# Side-chain replacements in a nanobody against a Gracilibacillus thioredoxin

The site on this target, the thiol reductase thioredoxin of Gracilibacillus, posed a mixed chemical problem. Its strands, loop and helix placed lysines and glutamates beside aliphatic and aromatic side chains, so a binder had to cover nonpolar surface while accommodating charges of both signs. All structures and effects described here were computed by comparing predicted complexes, and none was measured.

Target sequence: MNEFGSIYYQEDLDHLIQNHTLSLLFVSQKNCSVCQSLLPLIKQVMQKYPMVKLGYIRADQFPSIAGIYSIFTAPAVLFFVEGKEYFRDVRFVPIQAFSEKVNKIYSHFY

Starting nanobody: DVQLQESGGGLVQAGGSLRLSCAASGSVSRLFIMGWWRQAPGKEREFVARIFIDGDTRLADSVKGRFTISIDSAENTLALQMNRLKPEDTAVYYCFAIDDDIYWGQGTQVTVSS

A model of the two together, with the target as the first chain:
């Protein structure tokens, strides 16, 4: 089953992004109702793409994340290909467009 | 929209070398990845090599040490240097590029005789 793992430390974040072909990072914040509404929708989309490794960060529990990846709003969804950021969607994630982008790149690799 | 045109394919004896080129035209600023796939008759297509916008490269295990991928950013031309070619490298080689979409060339035939 394709599940989000919580990430609190730089080493685990680097492992997710650098050591997997495709990975997705969901960044939320304390008291973020938009984040709470979005996460289930992202989980539903990602069920179709089991080879994508999933990571979850609460930015208030990992404050340096903002500087490392230039993440200044929540929610943020970042998608990586072999350690390189391919795209990100922030604040208002259009689920259909997000799903189409994931499908295209996933089909290239799988 | 991006158009890709491969060239440089041909017939070569085992142990020989070829250099493939892929010219990219159209809306080519901000390409994220360029690379090569190949497909032998009756087989599934297979990844060969890719190069990212930051210059990092990845090669399939079957070609590591023999193939080198590079890009001439001034001409938006991707190259694949293929050395120590083997008969199993015989295939149609397709250039690809990725930005918002994925683009493919028409393919160029490489035939390696024993």
């Amino acid at each position: 089953m394709n599940e989000f793992g919580s990430i609190y430390y730089q080493e685990d974040l680097d492992h997710l992004i650098q050591n997997h072909t495709l990975s997705l990072l969901f960044v939320s914040q304390k008291n973020c109702s938009v984040c709470q509404s979005l996460l289930p929708l992202i989980k539903q989309v990602m069920q179709k793409y089991p080879m994508v490794k999933l990571g979850y960060i609460r930015a208030d529990q990992f404050p340096s994340i903002a500087g490392i990846y230039s993440i200044f709003t929540a929610p943020a969804v970042l998608f990586f290909v072999e350690g390189k950021e391919y795209f990100r969607d922030v604040r208002f994630v259009p689920i259909q467009a997000f799903s189409e982008k994931v499908n295209k790149i996933y089909s290239h690799f799988y | 929209d991006v158009q890709l045109q491969e060239s440089g394919g041909g017939l070569v004896q085992a142990g020989g070398s070829l250099r493939l080129s892929c010219a990219a035209s159209g809306s080519v600023s901000r390409l994220f990845i360029m690379g090569w796939w190949r497909q032998a008759p009756g087989k599934e297509r297979e990844f060969v090599a890719r190069i990212f916008i930051d210059g990092d490269t990845r090669l399939a295990d079957s070609v590591k040490g023999r193939f080198t991928i590079s890009i001439d950013s001034a001409e938006n031309t991707l190259a694949l240097q293929m050395n120590r070619l083997k008969p199993e490298d015989t295939a149609v080689y397709y250039c690809f590029a990725i930005d918002d979409d994925i683009y493919w060339g028409q393919g160029t035939q490489v035939t390696v005789s024993s």

Numbering ran sequentially along each chain and followed no antibody scheme. Each variant was made from the best design so far, called the reference, which was initially the starting nanobody.

## 1. Arg50Ser

Arg50Ser sharply reduced predicted binding relative to the reference. In CDR2, Arg50 had formed a salt bridge with target Glu82 and lain against target Phe109. The variant could not be placed reliably on the target, plausibly because serine lacked both the charge and the reach for those contacts.

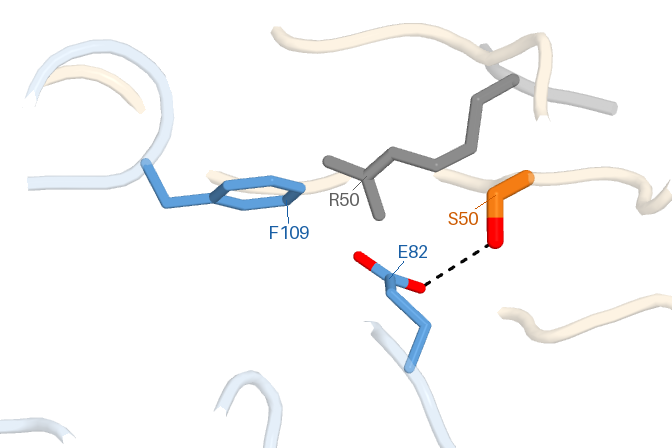
Arg50Ser beside target Glu82 and Phe109, with the old side chain gray, the new one orange and target residues blue. Throughout, dashed lines are the polar contacts of just the one model drawn; the text counts only contacts that most of the models share.

## 2. Arg50Lys and Asp101Leu

The bottom line on Arg50Lys with Asp101Leu was much poorer predicted binding. No dependable binding mode emerged. Lysine kept the positive charge but lacked arginine's flat guanidinium group, while leucine removed the CDR3 carboxylate that had paired with target Lys104. Either replacement could have been responsible.

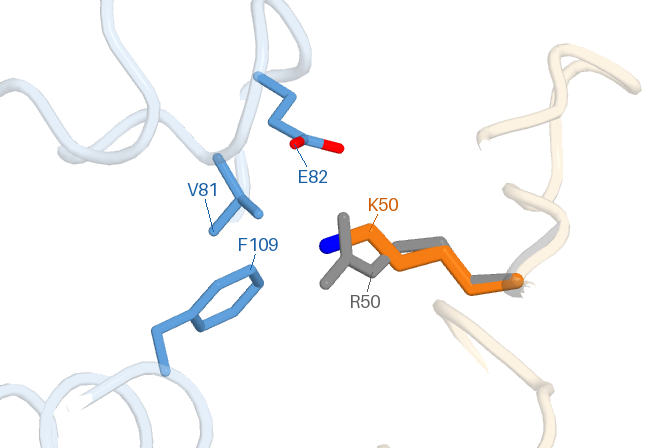
Arg50Lys laid onto the earlier design's pose, with target Val81, Glu82 and Phe109.

## 3. Phe32Leu

The modelled affinity conferred by Phe32Leu trailed far behind that of the reference. In CDR1, Phe32 had rested across the target's strand residues Val81, Lys84, Glu85 and Tyr86. With leucine the complex became uncertain, suggesting that a smaller, branched hydrophobic group could not stand in for the flat ring.

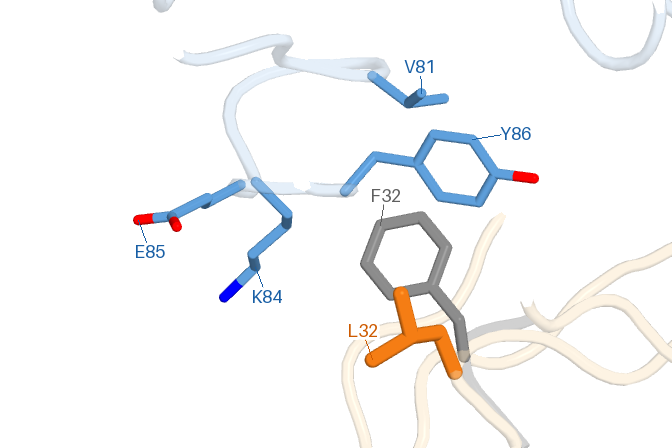
Phe32Leu with target Val81, Lys84, Glu85 and Tyr86.

## 4. Phe32Trp and Asp101Phe

For Phe32Trp with Asp101Phe, the model expected binding to fall steeply. It found no convincing placement for the nanobody. Tryptophan may have been too bulky for the strand surface, but phenylalanine at binder position 101 also gave up the salt bridge to target Lys104, so the causes could not be separated.

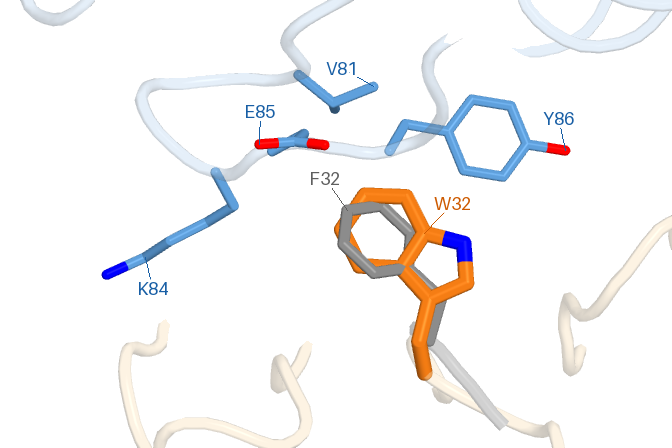
Phe32Trp laid onto the earlier design's pose, with target Val81, Lys84, Glu85 and Tyr86.

## 5. Phe32Asp

Set against the reference, Phe32Asp proved far inferior in predicted binding. Its contacts could not be assigned reliably. Aspartate removed the ring that had covered the strand residues and would have brought a negative charge near target Glu85, both probably unfavorable changes.

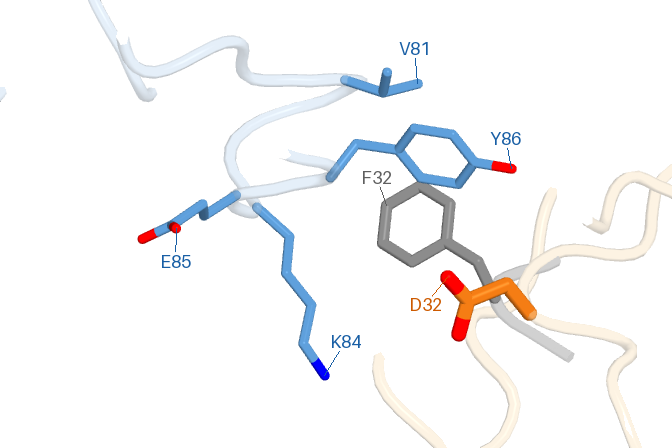
Phe32Asp with target Val81, Lys84, Glu85 and Tyr86.

## 6. Ile102Asp

Ile102Asp improved predicted binding relative to the reference. In CDR3, isoleucine had simply leaned on His108 of the target helix. Aspartate kept that contact and added a hydrogen bond to the histidine. Because an imidazole ring can donate a hydrogen bond to a carboxylate, a polar partner probably suited this spot better than hydrocarbon alone. Asp102 was carried forward in the new reference.

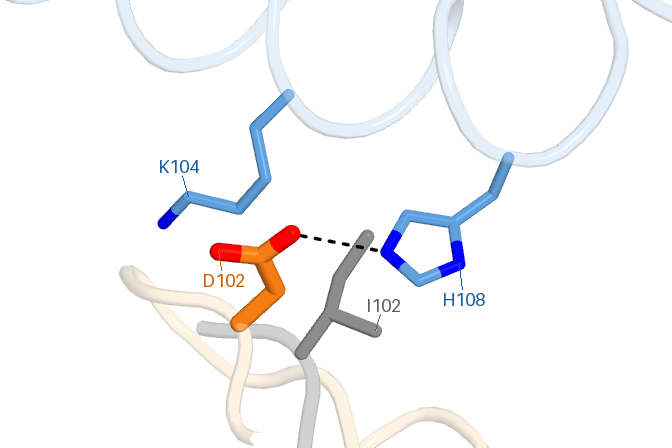
Ile102Asp with target Lys104 and His108.

## 7. Asp54Glu and Asp99Trp

The net result of Asp54Glu with Asp99Trp was much poorer computed binding. In CDR2, Asp54 had formed a salt bridge with target Lys84, and in CDR3, Asp99 had made a backbone hydrogen bond to target Tyr86. The variant had no well-defined interface. The longer glutamate may have misplaced the charge, or tryptophan may have disturbed CDR3.

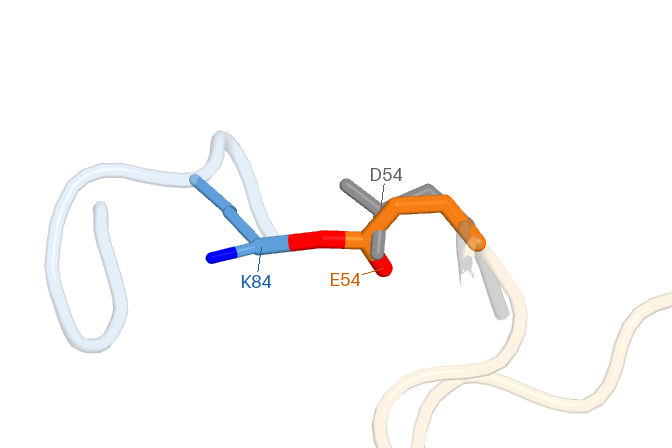
Asp54Glu with target Lys84.

## 8. Phe32Leu and Phe96Tyr

The predicted affinity conferred by Phe32Leu with Phe96Tyr fell far short of the reference's. Binder Phe96 had touched target His108 from CDR3, but the variant's placement was too uncertain to show what the added hydroxyl did. Phe32Leu had already been damaging alone and could have explained the loss.

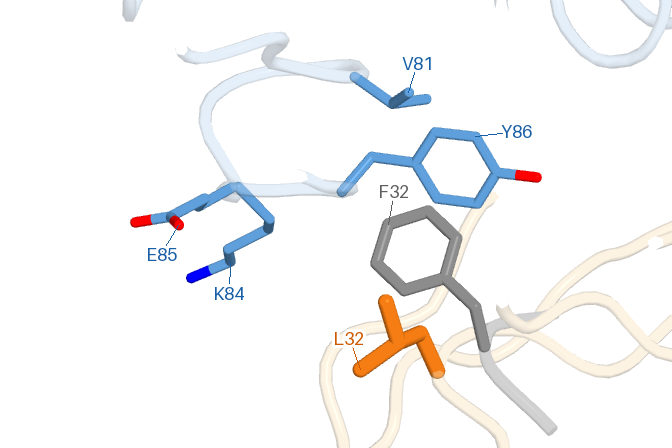
Phe32Leu with target Val81, Lys84, Glu85 and Tyr86.

## 9. Phe32Glu

For Phe32Glu, the model expected binding to drop sharply. Glutamate reached farther than aspartate and could in principle have paired with target Lys84, yet no reliable complex formed. As with aspartate, a charge appeared to be a poor exchange for broad ring contact.

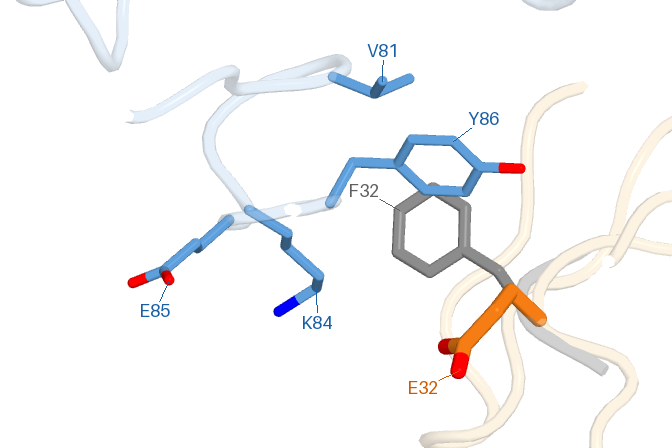
Phe32Glu with target Val81, Lys84, Glu85 and Tyr86.

## 10. Phe32Met

Compared with the reference, Phe32Met was far inferior in modelled binding. Methionine was nonpolar and flexible, but it too left the binding mode unresolved. Together with the leucine result, this suggested that the target's strand surface needed the shape of phenylalanine as well as its hydrophobicity.

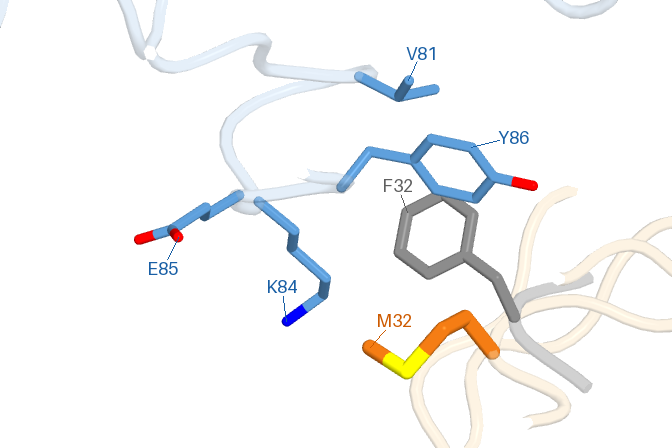
Phe32Met with target Val81, Lys84, Glu85 and Tyr86.

## 11. Phe52Leu

Phe52Leu greatly reduced predicted binding relative to the reference. The CDR2 ring had sat against target Val81, Glu82 and Lys84. Leucine gave no trustworthy arrangement, perhaps because it covered too little of the valine and the carbon stems of the charged residues.

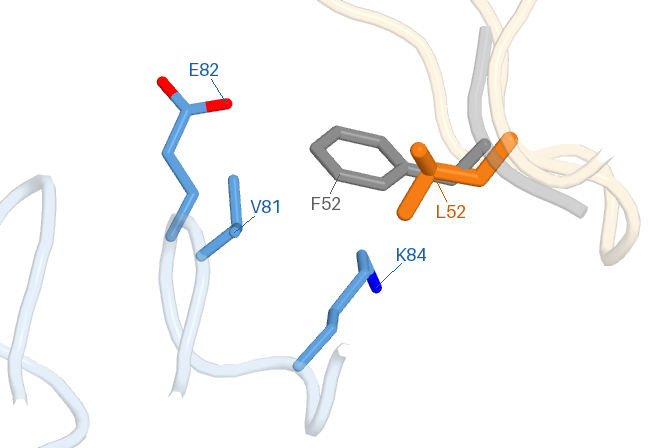
Phe52Leu laid onto the earlier design's pose, with target Val81, Glu82 and Lys84.

## 12. Phe52Asn

The bottom line on Phe52Asn was much weaker predicted binding. Asparagine offered hydrogen-bonding groups where the ring had met target Glu82 and Lys84, but the nanobody's position became uncertain. A small polar group apparently could not make up for the lost aromatic surface.

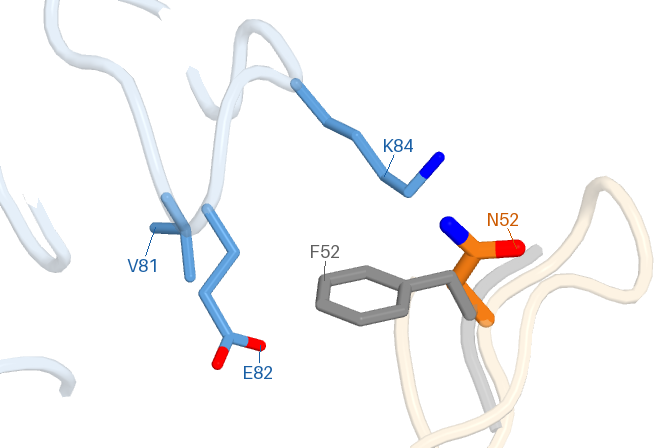
Phe52Asn laid onto the earlier design's pose, with target Val81, Glu82 and Lys84.

## 13. Phe52Tyr

The modelled affinity conferred by Phe52Tyr exceeded that of the reference. Tyrosine preserved the ring's contacts with target Val81, Glu82 and Lys84 and added a hydrogen bond to Glu82. Read alongside leucine and asparagine, this suggested that polarity helped here when a ring remained to supply the packing and position the donor. Tyr52 joined Asp102 in the reference.

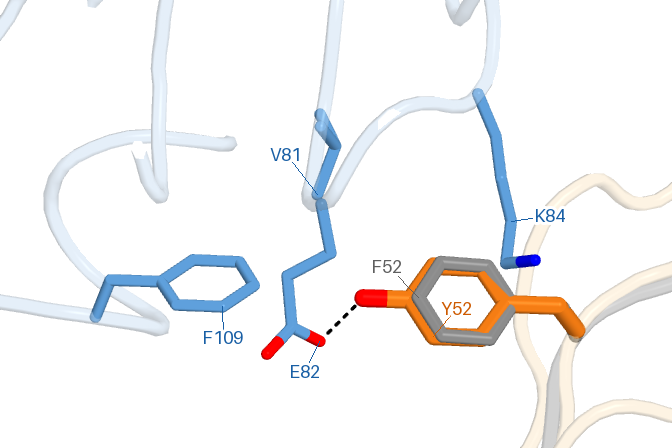
Phe52Tyr with target Val81, Glu82, Lys84 and Phe109.

## 14. Asp101Trp

For Asp101Trp, the model expected binding to fall. Tryptophan still lay against Lys104 of the target helix, but the aspartate's salt bridge was gone. Charge pairing therefore seemed worth more here than added bulk, and its loss may also have contributed in variants 2 and 4.

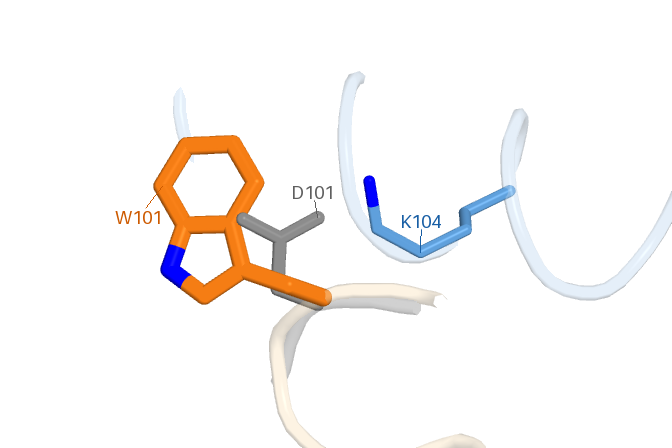
Asp101Trp with target Lys104.

## 15. Ile98Thr and Asp99Tyr

Set against the reference, Ile98Thr with Asp99Tyr was far inferior in predicted binding. In CDR3, Ile98 had spanned the target's strand and helix, touching Tyr86, Ile105 and His108. The variant yielded no credible complex. The smaller, more polar threonine may have weakened that packing, although tyrosine could also have disturbed the neighboring backbone hydrogen bond.

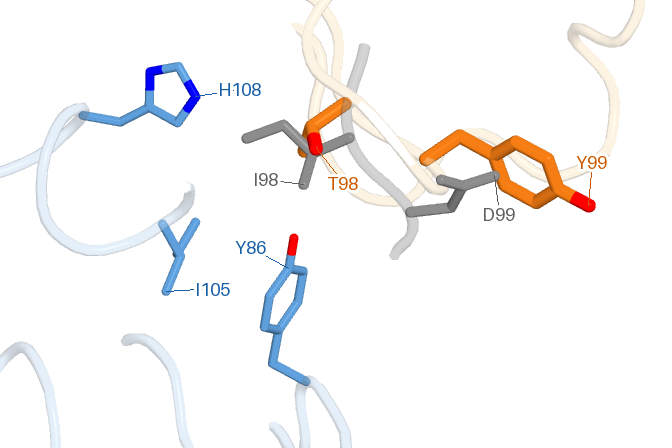
Ile98Thr and Asp99Tyr with target Tyr86, Ile105 and His108.

## 16. Asp54Tyr and Asp99Leu

Asp54Tyr with Asp99Leu strongly reduced computed binding relative to the reference. Binder Leu99 retained the backbone hydrogen bond to target Tyr86, whereas Tyr54 lost the salt bridge to target Lys84 and made no lasting contact in its place. The missing charge pair was the more visible explanation, but neither replacement was tested alone.

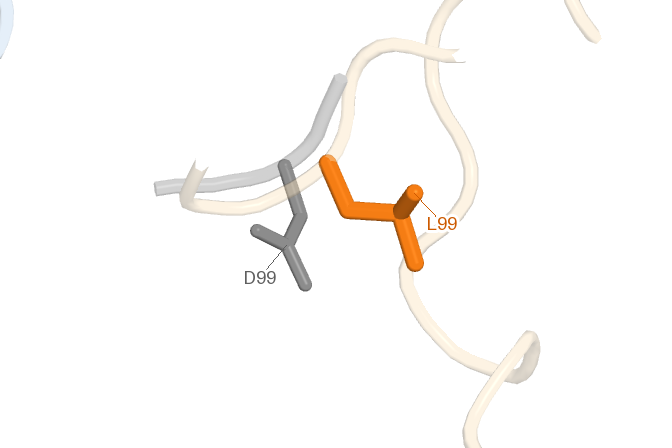
Asp99Leu, with no target residue near enough to be drawn.

## 17. Leu31Phe and Ile33Met

The net result of Leu31Phe with Ile33Met was improved predicted binding. In CDR1, position 31 made no persistent target contact before or after. Ile33 had only grazed target Ile105, whereas Met33 lay against Ile105, His108 and Phe109 on the helix. The longer, unbranched chain plausibly filled space that isoleucine could not reach, although an indirect contribution from Phe31 could not be excluded. Both replacements were kept.

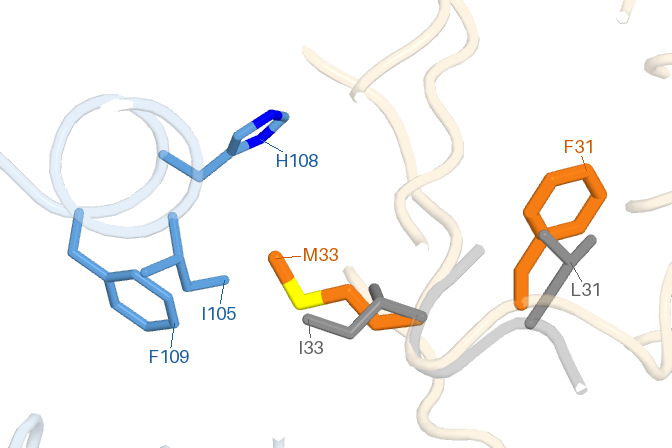
Ile33Met and Leu31Phe with target Ile105, His108 and Phe109.

## The resulting design

The best design was variant 17, which carried Leu31Phe, Ile33Met, Phe52Tyr and Ile102Asp. Its predicted binding was far better than that of the starting nanobody, and its interface was modelled with confidence.

Final nanobody: DVQLQESGGGLVQAGGSLRLSCAASGSVSRFFMMGWWRQAPGKEREFVARIYIDGDTRLADSVKGRFTISIDSAENTLALQMNRLKPEDTAVYYCFAIDDDDYWGQGTQVTVSS

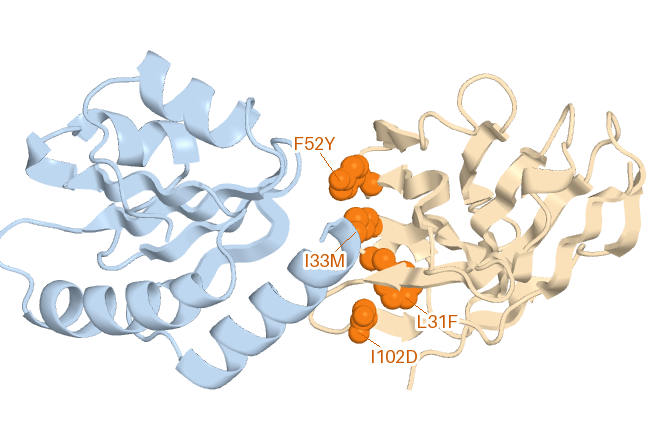
The whole final complex, with the target pale blue, the binder pale orange and side chains that differ from the start as orange spheres.

## What this target wants from a binder

Over the target's strands and loop, the predictions favored aromatic rings: phenylalanine at binder position 32, and tyrosine at 52 with its hydrogen bond to target Glu82. Complementary charges surrounded them, with binder Arg50 and Arg58 pairing with target Glu82, and binder Asp54 and Asp56 with target Lys84. Positions 56 and 58 were never varied.

Along the helix, the predictions favored aspartate at binder position 101 for target Lys104 and at 102 for target His108. Nonpolar contact came from binder Ile98 and Met33, the latter tested only alongside Phe31. Binder Phe96 and the framework residues Trp37 and Trp104 also surrounded the histidine, although their individual contributions were not established.

The predictions argued against aliphatic or acidic residues at binder position 32, removing the ring at 52, shortening Arg50, and trading salt bridges for hydrophobic bulk. They favored replacements that preserved existing contacts while adding a hydrogen bond or extending the packing.